Scientist: How does a small protein hold on to an exposed strand edge, where backbone groups need hydrogen-bond partners and greasy side chains lie beside charged ones? That is the problem posed by this site on the alkaline shock protein from Brochothrix.

The target sequence is: MVQALNHEELGQVEVAPEVLGVIASIAASEVEGVVDMHGTFYNALAEKFGRVNYTKGVKIDMINDAIVVDVYVTVAYGKAIPLVAEAVQENVQSTIYTMTNLDIREVNIHVVDIQIVKHA

The starting minibinder, of 69 residues, is: PPEYAELIFRLIDGKNYLTGYYYDEENEEEVEIEFEFEPEEGYLKKDEDGNFRFLYKDFDFVIKPKRKQ

A model of the two together, with the target as the first chain:
């Protein structure tokens, strides 16, 4: 279990680093306009606790006592990209906060592809 | 004007930024550009080479799918 190990005692709640990756990935994939999550990334936060973990479409690390989330998405053609990105940022932050009481200071949305969705 | 690769929307401590990169061939390095994002929609177009482009103010971001990963 991950405990708050920084000098500010971040952890008011014990959270497995793998859980943060899963939450972020699911929260991002739920947003309208996100067609797919791109890539599989090594979980750097889990590595700091001696764990091997990979997550789809997200990178999670801790930098300067702050949890940083990078999300890699394919966006549907015809959607307003800045609005999709904002919705992903909001949903990732909100879902993590609701489930873990952790406040994410930096969320980065990488738009890596655009896909035309035929049936939609 | 340079074509920026990678289109990144950053949210840092409640502030929004738009970030991109281009390769500086003269210095053989990637150069980051980042500026405070304004809530404007921007424009997505498909060019004649098949690449999608996101146009925001005077910036032109090229979105190229990664084919081998």
């Amino acid at each position: 279990m991950v405990q708050a190990l920084n000098h500010e005692e971040l952890g008011q709640v014990e959270v497995a680093p793998e859980v943060l990756g899963v939450i972020a990935s699911i929260a991002a994939s739920e947003v309208e306009g996100v067609v797919d999550m791109h890539g599989t990334f090594y979980n750097a936060l889990a590595e700091k606790f001696g764990r091997v973990n990979y997550t789809k479409g997200v990178k999670i690390d801790m930098i300067n006592d702050a949890i940083v989330v990078d999300v890699y998405v394919t966006v549907a053609y015809g959607k307003a990209i800045p609005l999709v990105a904002e919705a992903v940022q909001e949903n990732v932050q909100s879902t993590i906060y609701t489930m873990t009481n952790l406040d994410i200071r930096e969320v980065n949305i990488h738009v890596v592809d655009i896909q035309i969705v035929k049936h939609a | 004007p340079p074509e920026y690769a990678e289109l990144i929307f950053r949210l840092i401590d409640g502030k929004n930024y738009l970030t991109g990169y281009y390769y500086d061939e003269e210095n053989e390095e990637e150069v980051e550009i980042e500026f405070e994002f304004e809530p404007e929609e921007g424009y997505l177009k498909k060019d004649e080479d098949g690449n999608f482009r996101f146009l925001y103010k005077d910036f032109d971001f090229v979105i190229k799918p990664k084919r081998k990963q």

Colleague: All structures and binding outcomes here are computed, not measured. The binder's first strand pairs with the target's edge, with backbone hydrogen bonds running from binder Leu7 to Asp13. Binder Phe9, Leu44, Phe52 and Phe54 cover a neighbouring patch that includes target Tyr77, Ile81, Pro82 and Ile114.

Scientist: What does Phe54His/Pro65Ser do to the binder?

Colleague: It brings a large predicted loss. Phe54, in strand 5, rests against target Ile81 and Pro82, and loop residue Pro65 against target Asp113. The candidate cannot be placed reliably, so its contacts are unknown. Polar histidine may suit that greasy surface poorly, though either change could be responsible.

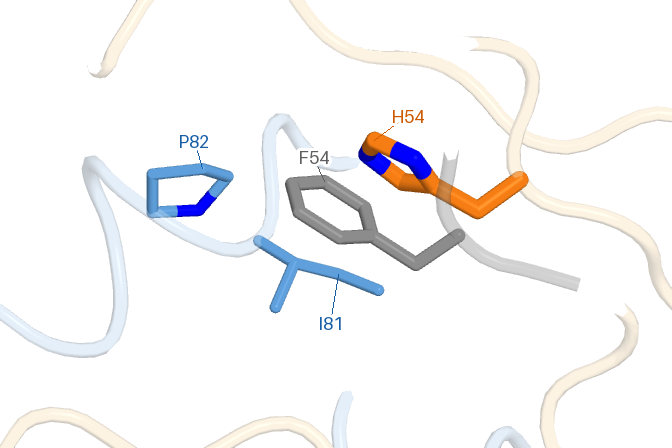
Phe54His beside target Ile81 and Pro82, with the old side chain gray, the new one orange and target residues blue. Throughout, dashed lines are the polar contacts of just the one model drawn; the text goes by what most predictions agree on, which may be fewer bonds.

Scientist: And Phe9Asp/Leu11Val, in the first strand?

Colleague: Predicted affinity decreases sharply. Phe9 nestles among target Ile81, Pro82, Ala85 and Val111, while Leu11 lies against target Gln89. No dependable complex emerges. Burying aspartate's charge among nonpolar groups is probably costly, and valine has less reach than leucine.

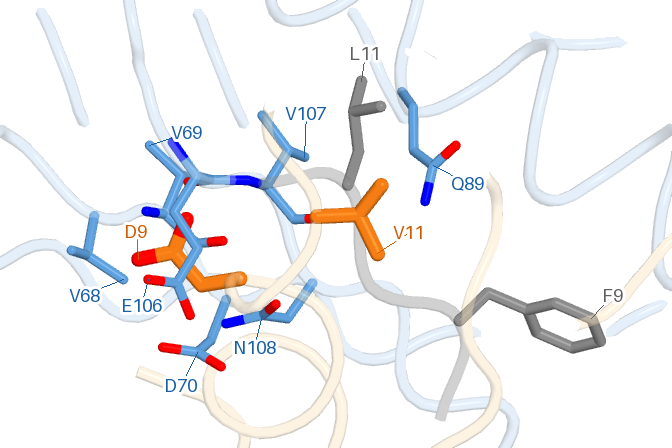
Phe9Asp/Leu11Val laid onto the earlier design's pose, near target Gln89, Glu106, Val107 and Asn108.

Scientist: What about Tyr4Phe/Asn16His/Ile63Gln?

Colleague: The predicted effect is negative. In strand 6, Gln63 trades isoleucine's contacts with target Asp113 and Ile114 for a hydrogen bond to the Val112 backbone, and binder Leu7 and Pro65 lose packing too. His16 reaches target Glu86, binder Glu6 bonds to target His110, and position 4 stays unengaged. The new polar contacts apparently fail to repay the lost packing.

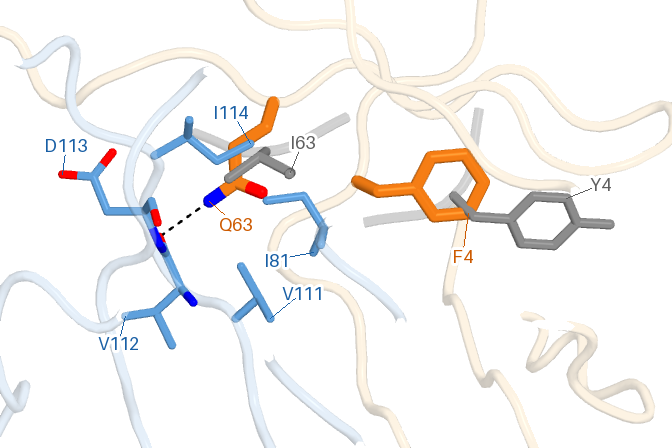
Ile63Gln and Tyr4Phe, with target Ile81 and Val111 through Ile114.

Scientist: How does Phe9Leu/Arg10Thr fare?

Colleague: It is predicted to bind far more weakly, and its position on the target is uncertain. Leucine may underfill the space around Phe9. Threonine cannot reproduce Arg10's salt bridge to target Glu106 and may also miss its hydrogen bond to Asn108.

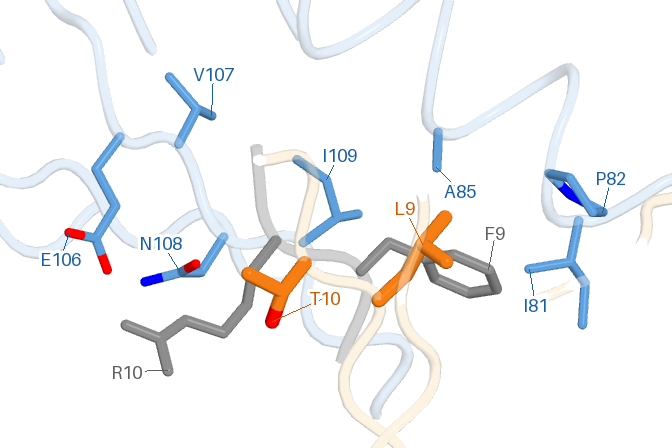
Phe9Leu/Arg10Thr with target Ile81, Pro82, Ala85, Glu106 and Asn108.

Scientist: Suppose the changes are Asp13Lys/Phe54Met/Pro65Phe.

Colleague: The predicted loss is large, with no trustworthy binding arrangement. Lysine puts a positive charge where Asp13 pairs with target Arg105, methionine removes the ring beside target Ile81 and Pro82, and phenylalanine adds bulk near target Asp113. Any of these could contribute.

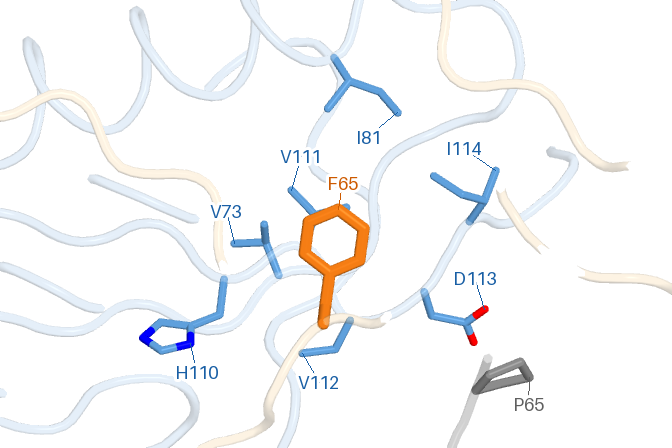
Pro65Phe laid onto the earlier design's pose, near target Val112, Asp113 and Ile114.

Scientist: What happens with Leu7Met/Phe9Tyr?

Colleague: Predicted affinity falls steeply. Both original residues touch target Val111, but the new contacts cannot be assigned. Tyrosine's hydroxyl may lack room or a partner in the nonpolar hollow, although the more flexible methionine could also matter.

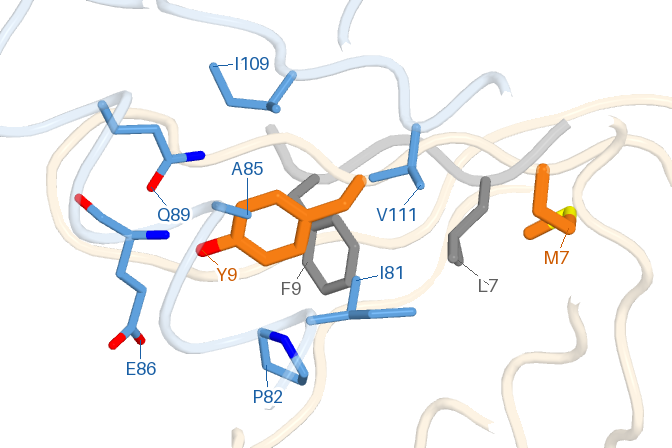
Leu7Met/Phe9Tyr laid onto the earlier design's pose, with target Ile81, Pro82, Ala85 and Val111.

Scientist: And Arg10Ile/Asn16Asp?

Colleague: The predicted effect is strongly negative, so the starting design remains the best so far. The candidate has no convincing placement. Isoleucine gives up the charge pairing with target Glu106, and aspartate, replacing an asparagine that grazes target Gln89, may be repelled by nearby Glu86.

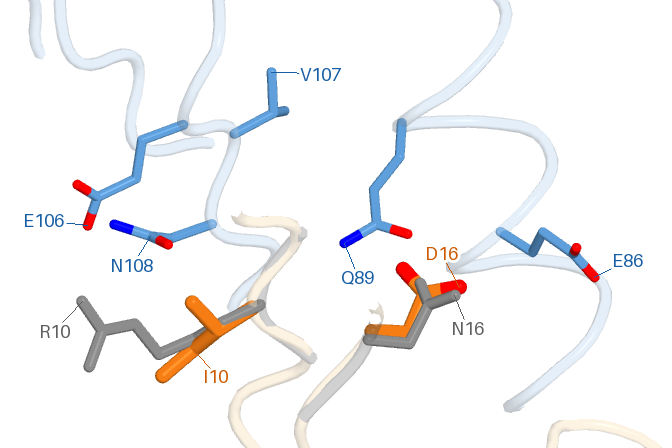
Arg10Ile/Asn16Asp with target Glu86, Gln89, Glu106 and Asn108.

Scientist: What comes of Asn16His/Glu40Asn?

Colleague: A predicted gain, and both changes carry forward. His16, in strand 2, lies against target Glu86 and hydrogen-bonds to Gln89, while loop position 40 loses a faint contact with target Pro82. Histidine's reach may help, as may removing a negative charge. His16 also appears in an earlier losing candidate, so it guarantees nothing alone.

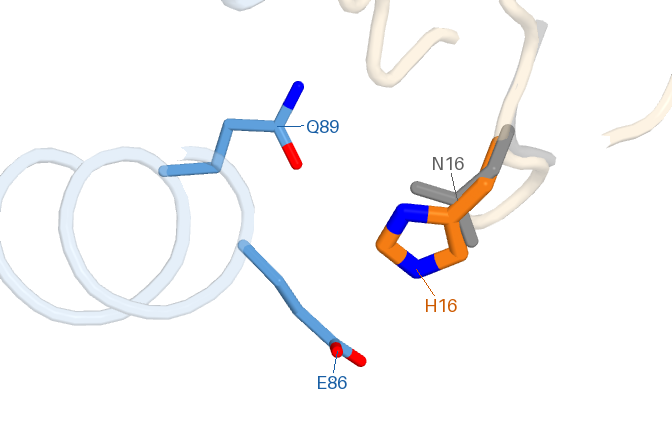
Asn16His beside target Glu86 and Gln89.

Scientist: On that design, what does Ile63Trp/Lys64Pro do?

Colleague: Predicted affinity is essentially unchanged, and neither change is kept. Ile63 here touches target Val111 through Ile114. Tryptophan adds a hydrogen bond to the Val111 backbone but loses Val112, which Lys64 also brushes and Pro64 does not. These differences may cancel.

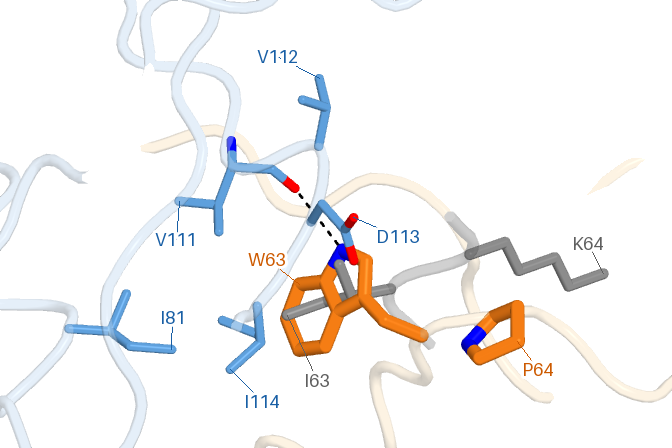
Ile63Trp/Lys64Pro with target Ile81 and Val111 through Ile114.

Scientist: How about Phe37Met/Arg53His?

Colleague: This candidate is predicted to bind more tightly and becomes the best design so far. Loop position 37 loses its contact with target Pro82, but binder Pro39 settles against both Pro82 and Glu86. Removing the ring may let the loop fit more closely. Position 53 has no lasting contact either way, though it could act indirectly.

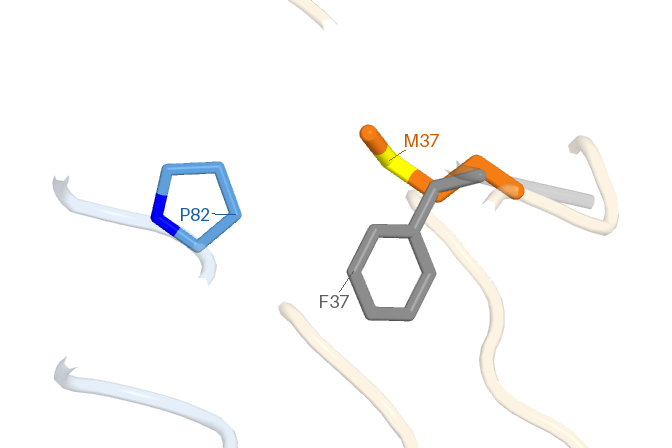
Phe37Met near target Pro82.

Scientist: And Ile33Val/Lys46Leu/Pro65Arg?

Colleague: Predicted affinity decreases. Lys46, in strand 4, lies along target Ile116, which leucine only skims. Arg65 gains a hydrogen bond to the backbone of target Ile114, where proline makes only a glancing contact. Position 33 is off the interface, so the cost could lie in weaker packing or within the binder's own fold.

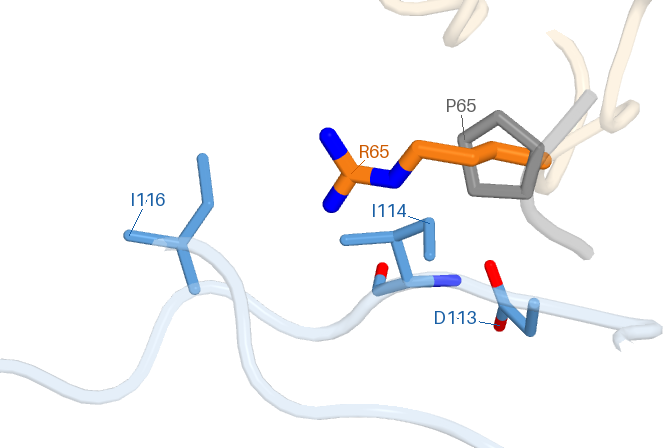
Pro65Arg with target Asp113, Ile114 and Ile116.

Scientist: What does Pro2Leu/Lys46Leu give?

Colleague: A predicted loss. Position 2 holds no contact before or after, and Leu46 exchanges lysine's hold on target Ile116 for light touches there and at Tyr77. Binder Phe52 also loses Ile116, and Asp13 loses its backbone bond to target Arg105, suggesting a loosening at both ends of the interface.

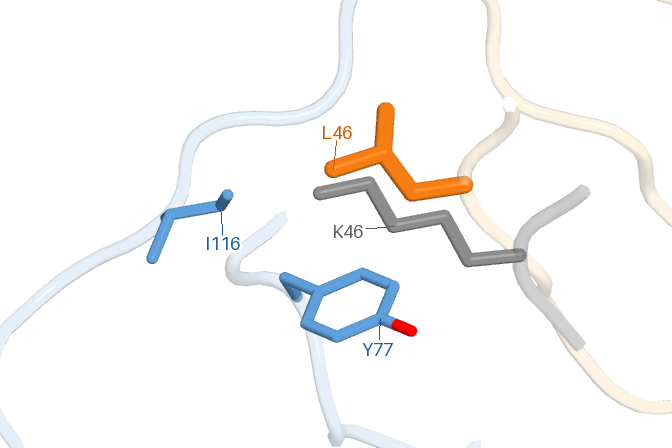
Lys46Leu near target Tyr77 and Ile116.

Scientist: Consider Asp13Asn/Lys46Pro/Phe52Tyr.

Colleague: It is predicted to bind much more weakly. Asn13 keeps the backbone bond to target Arg105 but not the salt bridge. Pro46 and Tyr52 both touch target Tyr77, yet both positions lose Ile116, and binder Pro39 leaves target Pro82. Proline, lacking a backbone NH, may also disturb strand 4.

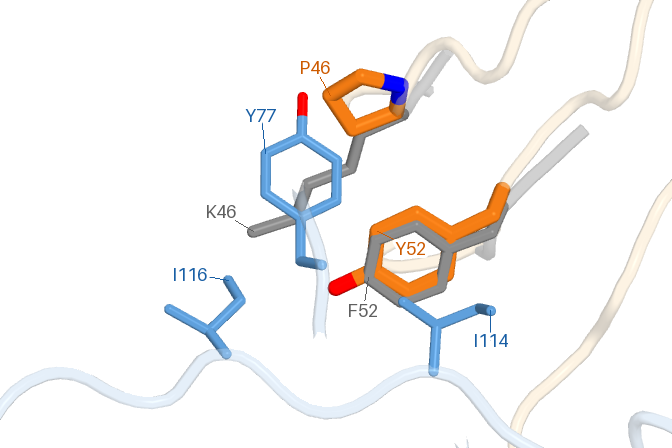
Lys46Pro/Phe52Tyr with target Tyr77, Ile114 and Ile116.

Scientist: What of Leu44Pro/Phe52His/Pro65Leu?

Colleague: There is a large predicted loss, and no reliable complex to inspect. Leu44 and Phe52 together cover target Tyr77, Ile81, Ile114 and Ile116, whereas Pro65 makes only marginal contact. A proline in the strand and a more polar ring plausibly break up that hydrophobic cluster.

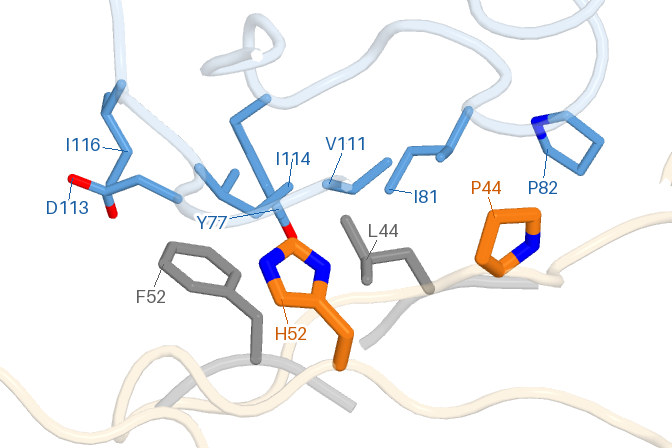
Leu44Pro/Phe52His laid onto the earlier design's pose, with target Tyr77, Ile81, Ile114 and Ile116.

Scientist: And Glu38Asn/Lys46Leu/Ile63Phe?

Colleague: The predicted effect is positive, and all three changes are kept. Phe63 covers target Val111, Val112 and Ile114, where isoleucine meets Asp113 and Ile114. Position 46 moves from target Ile116 to Tyr77, adding a backbone hydrogen bond, while position 38 stays free. Binder Glu6 gains target His110 and Val112, though Leu7 loses its packing against Val111. Since Lys46Leu also occurs in two losing candidates, the larger nonpolar face at 63 is a tempting explanation, but no candidate isolates it.

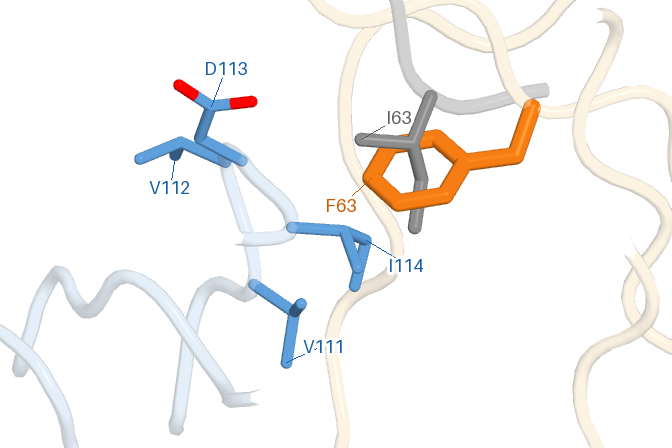
Ile63Phe beside target Val111, Val112, Asp113 and Ile114.

Scientist: How does Pro65Arg/Arg67Lys compare?

Colleague: Predicted affinity decreases greatly. Arg65 turns proline's contact with target Asp113 into a salt bridge, position 67 loses a fleeting touch there, and binder Glu6 no longer rests against target His110. Those shifts hardly explain so large a loss; perhaps the loop needs proline's rigidity.

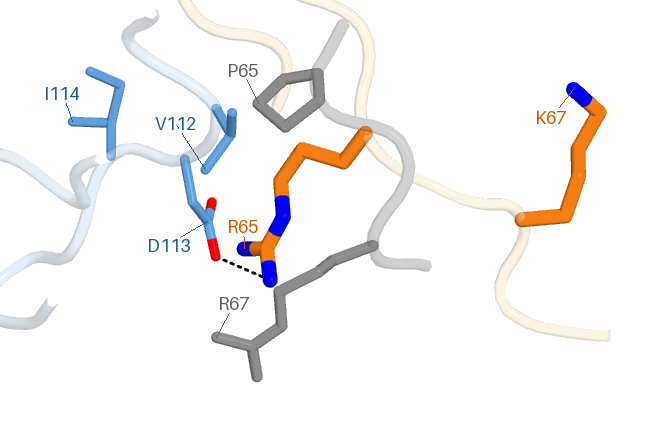
Pro65Arg/Arg67Lys with target Val112, Asp113 and Ile114.

Scientist: What about Pro1Ser/Asn27Thr/Val31Lys?

Colleague: The predicted effect is strongly negative. None of these positions engages the target steadily before or after, so the contacts offer no explanation.

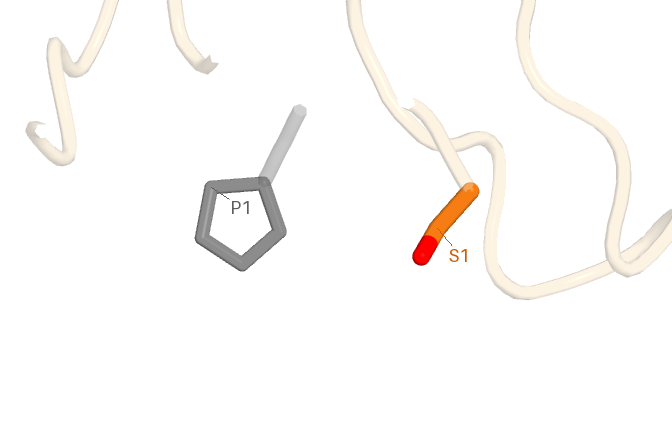
Pro1Ser, with the old binder laid onto the new pose and no target residue close enough to draw.

Scientist: Which design comes out best overall?

Colleague: The one carrying Asn16His/Phe37Met/Glu38Asn/Glu40Asn/Lys46Leu/Arg53His/Ile63Phe. It is predicted to bind far more tightly than the start, with a confidently modelled interface in which Met37 now also touches target Pro82.

Its sequence is: PPEYAELIFRLIDGKHYLTGYYYDEENEEEVEIEFEMNPNEGYLKLDEDGNFHFLYKDFDFVFKPKRKQ

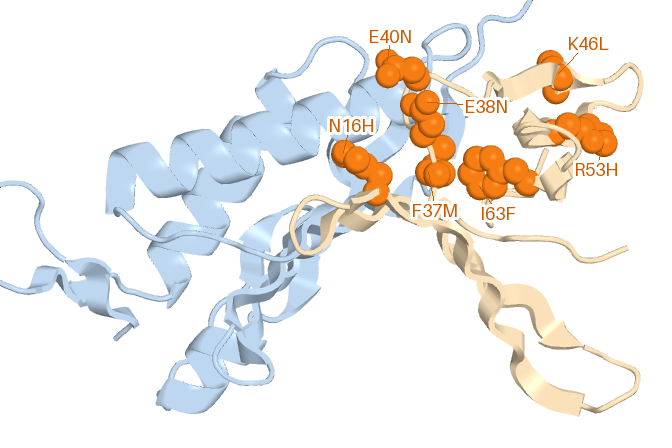
The whole final complex, with the target pale blue, the binder pale orange and side chains that differ from the start as orange spheres.

Scientist: So what does this target want from a binder?

Colleague: The predictions favor a strand that pairs with target Arg105 through Val111, with Phe9 filling the hollow by target Ile81 and Ala85 and Arg10 meeting target Glu106. Beside it, they favor nonpolar side chains at binder positions 44, 52, 54 and 63, covering target Tyr77, Ile81, Pro82, Val111 and Ile114. At the rim, binder His16 and Pro39 meet target Glu86, Asp13 meets target Arg105, and Leu46 meets target Tyr77.

Because the changes come in groups, individual lessons remain inferences. Still, the predictions argue against replacing Phe9, Arg10 or Pro65, making the hydrophobic cluster more polar, or putting proline in strand 4. An added hydrogen bond or salt bridge does not by itself ensure a predicted gain.